The target was a bacterial protein containing a polymerase nucleotidyl transferase domain, and the sequence used may represent only one domain of it. Its site comprised a helical face, with aromatic and acidic side chains close together, and the adjoining loop and strand. The binder was a nanobody. All structures and binding changes were computed, and none was measured experimentally.

Target sequence: MDKKAVVTIVEQFTRELQARGIQPQQVILYGSQAAGTATEASDIDVVVVSESFAGKSYWERIEILTDAIYAVYAPIEAVAMTPKEWQAGDSMIVDFAGKGEVLYAA

Starting nanobody: QLQLVESGGGLVQAGGSLRLSCTASGSTYLMGWFRQGPGKEREFVAYIIVFFDRKYYADSVKGRFTISRDNAKNTLYLQMNSLKSEDTAVYYCAARGVRYEGSSVWGKGTRVTVSS

Predicted starting complex, target first:
């Protein structure tokens, strides 16, 4: 899948999140391709940073992300974080996504 | 109305294995297992995104538990190997139906007791 198609899919995903009440501060593309796993598993790895996730359980966040992924019907692998969680930097995902490409910023 | 029925819980010795089942009454696109141990909050165990066959595990069970699904039977499984006393809990199945406006549905749970 070329880069232009990936950007279009992430834009659609962002719109689906907004339709479901998630107002992203950032949507950041980072790559399973950069990790050397690209050839048969063409995942689109994103972090969604939004205060809208505050107070939502892990499962509630997964429900929202999965609804949006299902609506786009694309191989998106998404992680939800609040700005506080993003700034805390306690995850390897924050390290990888910190070097990623910001595809949406409020 | 989506309904979930769990089974397969029981008493097992530490180091043993059990397989839990969860049969859904309709089509799902997100299914998972949670558990609640004595005096603890309900915690995530594993989930599967059905339409891409993507599986995710809590760190505490990774390498010991395997989530899987039989599409023909509309059944979610949790294979639990190398069981430890800390795995003692009521295990709950959760699912989200293809109709995105529906709420997630939870099963009534199946008890797993791991004796040392």

Residues were numbered sequentially along each chain, without an antibody numbering scheme. In the starting model, binder L30, F34, Y47, A94, S104 and W106 surrounded target W59, while binder F51 and F52 lay against the end of the helix and the loop. Each trial made substitutions in the best design so far and was compared with it.

The first trial combined Y29I and S104V. Binder Y29 had rested on target T66 and Y70 and hydrogen-bonded to D67, while binder S104 had hydrogen-bonded to target W59 and E63. Computed binding went down sharply, and the nanobody could not be placed reliably. Neither new side chain could form hydrogen bonds, a plausible cause, although their effects were not separated.

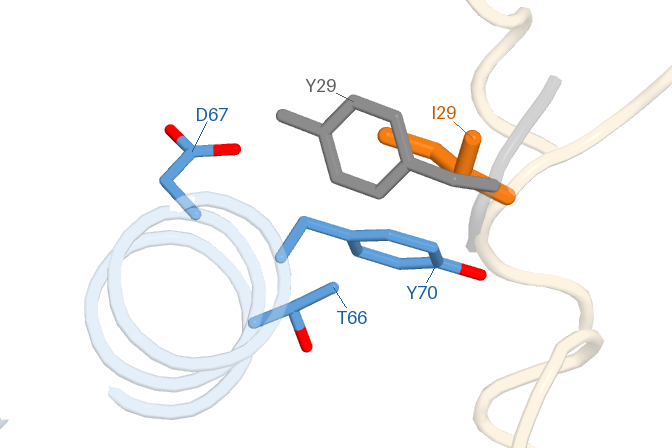
Y29I near target T66, D67 and Y70, with the old side chain in gray, the new one in orange and target residues in blue. The close-ups each come from a single predicted structure, whose polar contacts are dashed; some don't hold up in repeat predictions, and the text doesn't count them.

Trial 2 paired R96G with S104N. Binder R96 had formed salt bridges with target E63 and D67, sharing E63 with the serine. The predicted effect was strongly negative, and no dependable binding geometry emerged. Removing a positive charge from this acidic patch probably mattered, though the longer asparagine may also have fitted poorly.

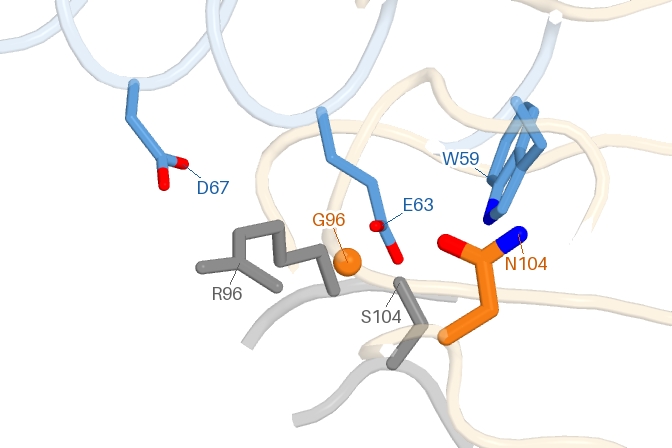
S104N and R96G, laid onto the earlier design's pose, with target W59, E63 and D67.

In trial 3, F51L replaced a ring that had touched target T66, I69, Y70 and Y73. The modelled interaction was essentially unchanged, and the starting design was retained. Leucine kept target Y70 and Y73 and added a backbone hydrogen bond to Y70, perhaps offsetting the loss of T66 and I69.

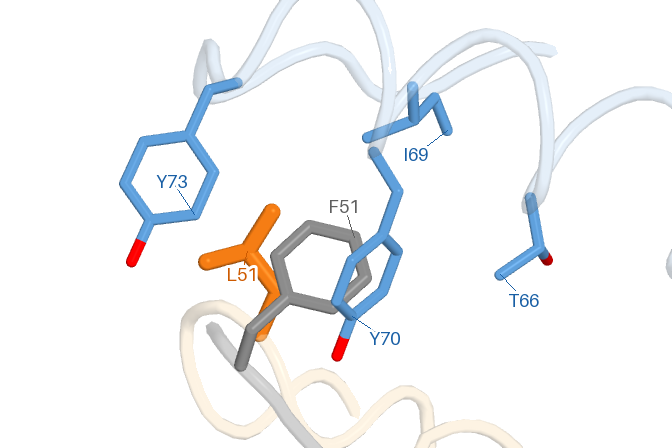
F51L beside target T66, I69, Y70 and Y73.

Trial 4 introduced G32H and I49D, where the glycine had grazed target W59 and the isoleucine had leaned on target T66. Together they were expected to hurt binding severely. The model gave no trustworthy arrangement, but crowding by histidine or burial of the aspartate's charge could have been responsible.

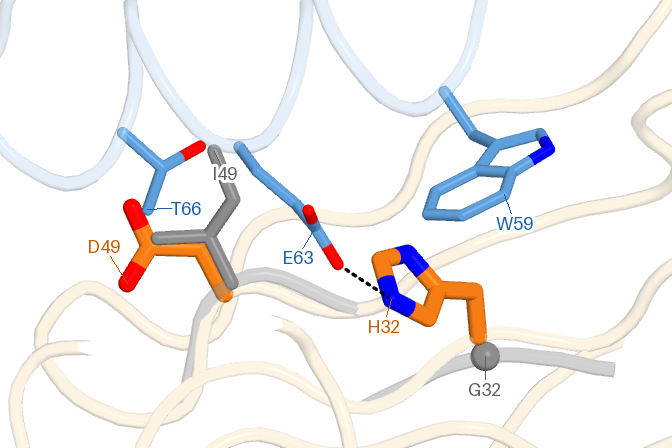
G32H and I49D with target W59, E63 and T66.

Y29K and R54S followed in trial 5. The tyrosine had contacted target T66, D67 and Y70; the arginine had formed a salt bridge with target D43, hydrogen-bonded to the P75 backbone and touched E77. Computed binding went up, and both substitutions were carried forward. Binder K29 made a salt bridge with target D67, and both it and binder F51 gained backbone hydrogen bonds to target Y70. Binder S54 had no stable partner, so the lysine seemed the likelier contributor, but neither substitution was tested alone.

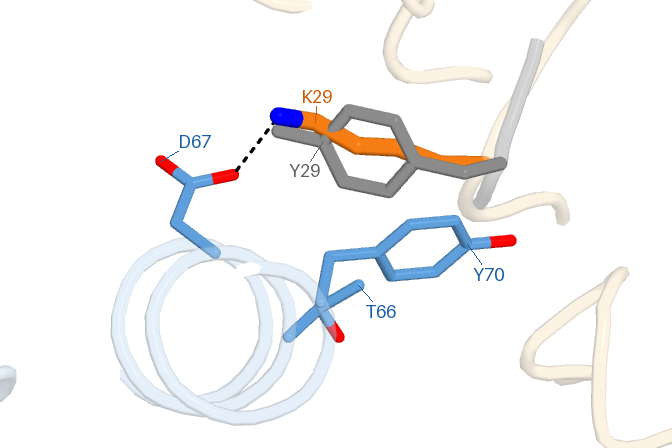
Y29K beside target T66, D67 and Y70.

Trial 6 made S104L alone, removing the hydroxyl next to target W59 and E63. The modelled interaction became far weaker, leaving the nanobody's position uncertain. A bulky, nonpolar side chain apparently did not suit this hydrogen-bonding position.

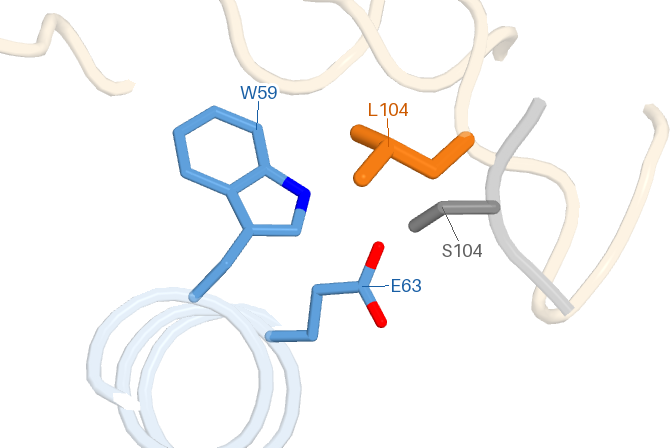
S104L with target W59 and E63.

Trial 7 combined E101D, at a position without persistent target contact, with S104T, at the serine bonded to target W59 and E63. The pair was predicted to diminish binding. Threonine preserved both hydrogen bonds and aspartate remained unengaged, but binder W106 lost contact with target W59. The extra methyl group may have disturbed packing there, though a contribution from E101D could not be excluded.

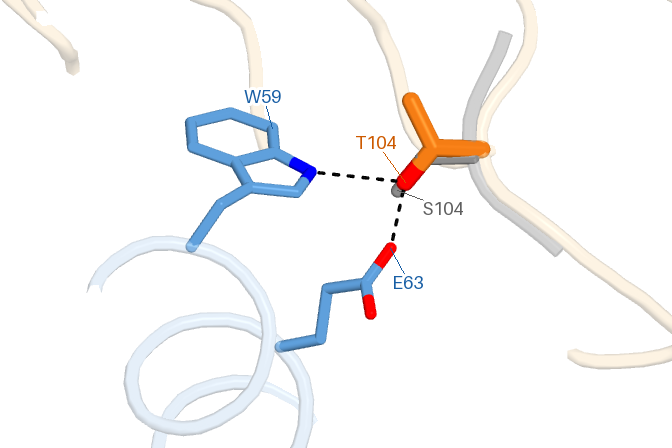
S104T with target W59 and E63.

In trial 8, A95Y enlarged a residue that had only brushed target W59. The predicted effect was negative. Tyrosine made equally marginal contact, so the contacts did not explain the result.

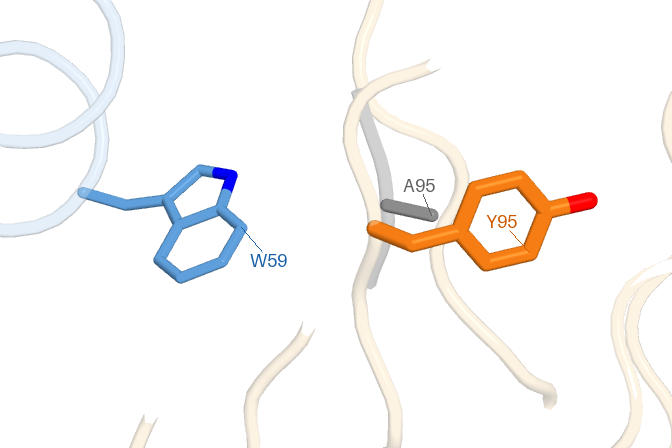
A95Y near target W59.

Trial 9, K29F, replaced the lysine that had paired with target D67 and lain against Y70. Computed binding fell steeply. Phenylalanine touched target T66 and Y70, but the salt bridge disappeared, as did the backbone hydrogen bonds from binder positions 29 and 51 to target Y70. Nonpolar packing seemed a poor substitute for these polar interactions.

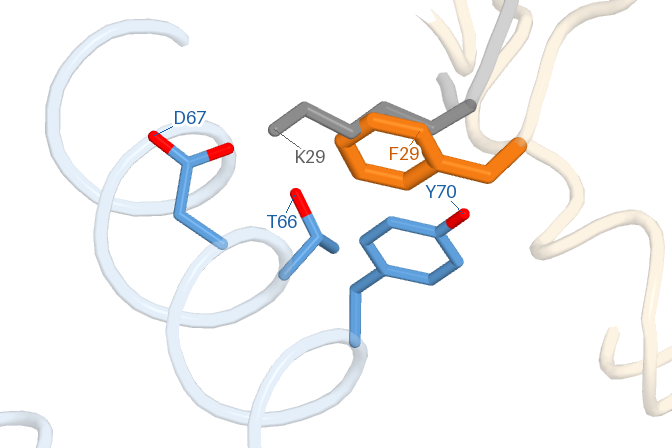
K29F beside target T66, D67 and Y70.

Trial 10 tested A94M, at an alanine set against target W59. This substitution was expected to hurt. Methionine still touched the tryptophan, but binder S104 lost its hydrogen bond and packing there, and binder K29 lost its backbone bond to target Y70. The larger side chain probably displaced its neighbours, at a cost that a new salt bridge between binder E101 and target R20 did not repay.

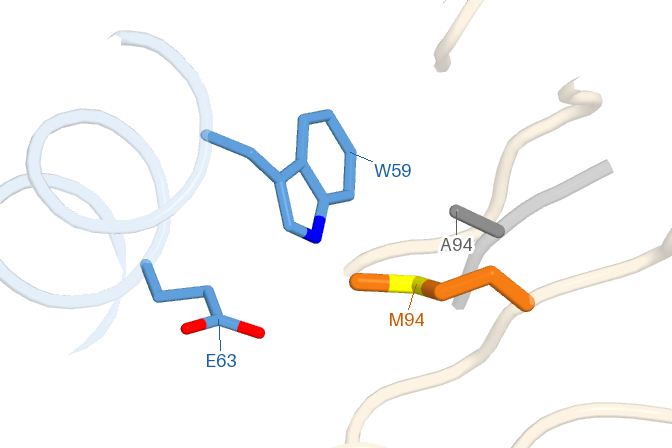
A94M with target W59 and E63.

M31I and Y47L were made together in trial 11. The methionine had scarcely reached target W59, whereas the tyrosine had packed against target Y58 and I62. The modelled interaction weakened. Leucine retained both partners and isoleucine had no lasting contact, while binder Y56 left target E77 and binder K29 lost its backbone bond to target Y70. These indirect losses suggested a shift in the nanobody's seating, which either substitution might have caused.

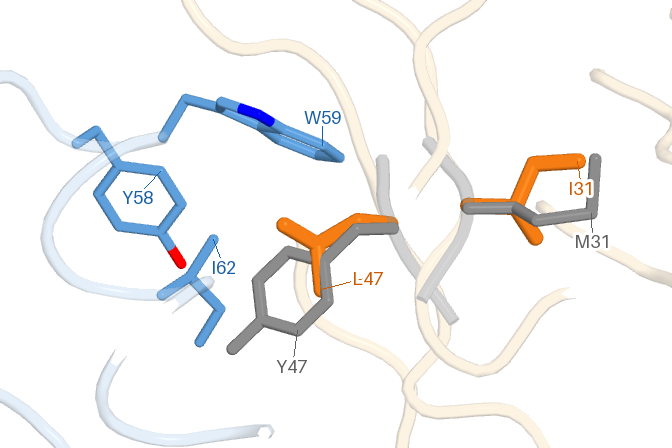
Y47L and M31I with target Y58, W59 and I62.

Trial 12 coupled Y47L with S104V, altering the tyrosine on target Y58 and I62 and the serine on target W59 and E63. Binding was predicted to diminish greatly, and no credible complex was obtained. Loss of the serine's hydroxyl was a likely factor, given the result for S104L alone.

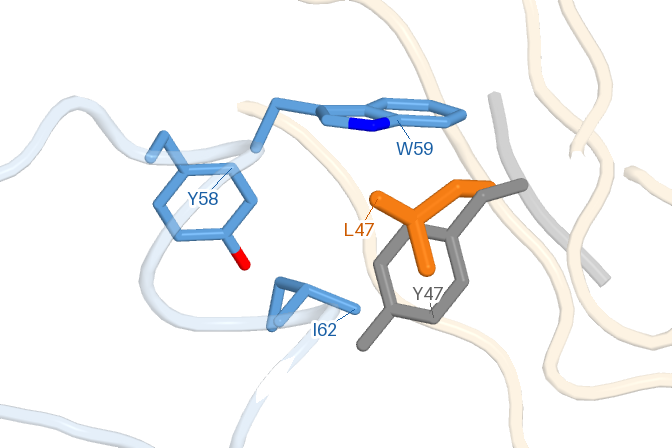
Y47L beside target Y58, W59 and I62.

In trial 13, K29Q removed the charge facing target D67, and Y47T removed the ring against target Y58 and I62. Computed binding held about level, and neither was kept. Glutamine maintained the packing and backbone bond with target Y70, threonine hydrogen-bonded to target Y58, and binder D59 bonded to the backbone of target M92. These new bonds may have compensated for the missing salt bridge.

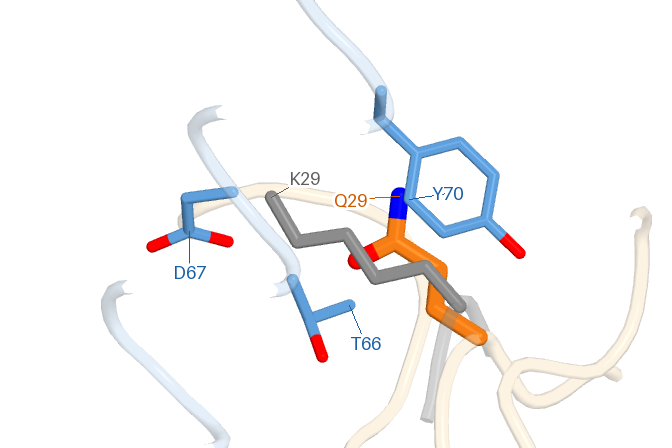
K29Q near target T66, D67 and Y70.

Trial 14 joined the same Y47T with L30G, at a leucine that had spanned target W59, I62, E63 and T66. The modelled interaction grew much weaker, with no well-defined placement. Because Y47T had been tolerated alongside K29Q, the likelier cause was glycine, which would strip out central hydrophobic packing and loosen the backbone.

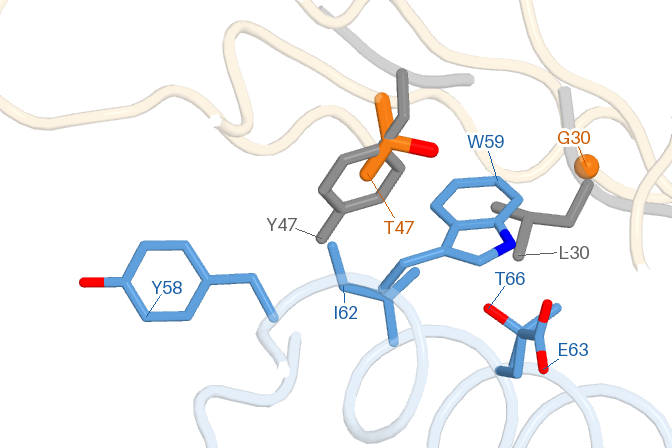
L30G and Y47T with target Y58, W59, I62, E63 and T66.

Trial 15 made F51Q, where the phenylalanine now touched target Y70 and Y73 and had a backbone hydrogen bond to Y70. The predicted effect was neutral, and the substitution was not adopted. Glutamine kept those contacts and added a hydrogen bond to target Y73, suggesting that an aromatic ring was dispensable here.

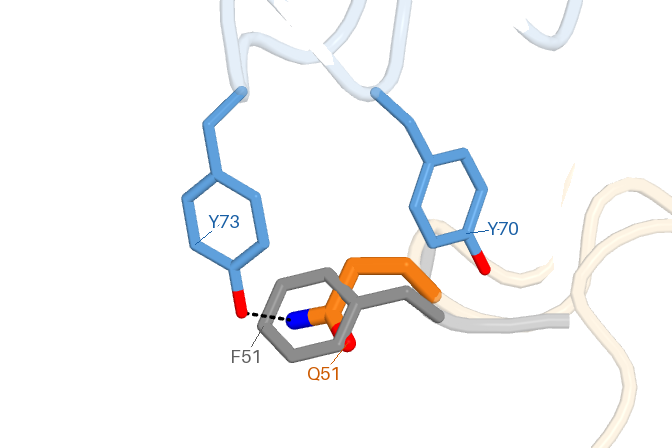
F51Q with target Y70 and Y73.

Trial 16 applied F51L to that same phenylalanine on target Y70 and Y73. It was predicted to boost binding and was kept. Leucine preserved the existing contacts and also reached target I69, although binder F52 lost that residue and binder K29 lost its backbone bond to target Y70. In trial 3 the same leucine had missed target I69, so its benefit apparently depended on the setting created by Y29K and R54S.

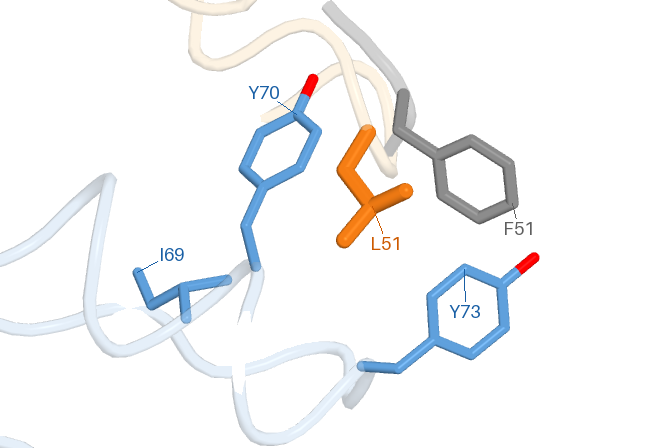
F51L beside target I69, Y70 and Y73.

The best design overall carried Y29K, R54S and F51L. Its interface was modelled with confidence, and its predicted binding was far stronger than that of the starting nanobody.

Final nanobody: QLQLVESGGGLVQAGGSLRLSCTASGSTKLMGWFRQGPGKEREFVAYIIVLFDSKYYADSVKGRFTISRDNAKNTLYLQMNSLKSEDTAVYYCAARGVRYEGSSVWGKGTRVTVSS

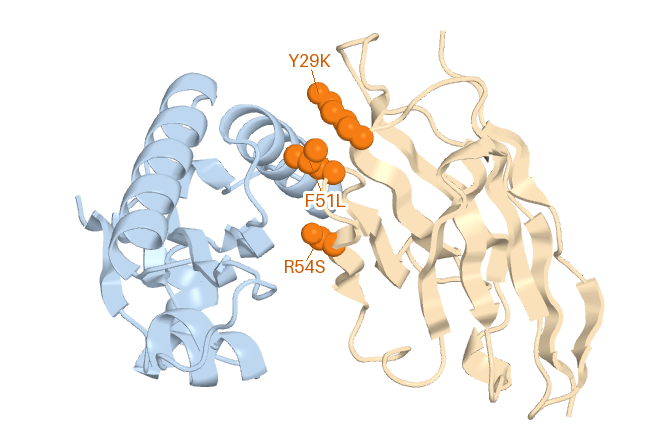
The final complex, with the target in pale blue, the binder in pale orange and side chains differing from the start as orange spheres.

Taken together, the predictions favored a binder that enclosed target W59 with hydrophobic side chains, including L30, F34, Y47 and W106, while keeping A94 small. They preferred serine at binder position 104, hydrogen-bonded to target W59 and E63; every variant that replaced it fared worse. Binder R96 and K29 supplied positive charge to the acidic patch of target E63 and D67, although glutamine at position 29 was tolerated alongside Y47T. Toward the loop, leucine at binder position 51 suited target I69, Y70 and Y73 once K29 and S54 were present in the binder, and binder F52 and Y56 extended the interface to target P75 and E77. The predictions disfavored phenylalanine at binder position 29, bulk at 94 or 95 and nonpolar residues at 104. On the less direct evidence of paired substitutions, they also argued against glycine at 30 or 96, G32H with I49D, and M31I with Y47L.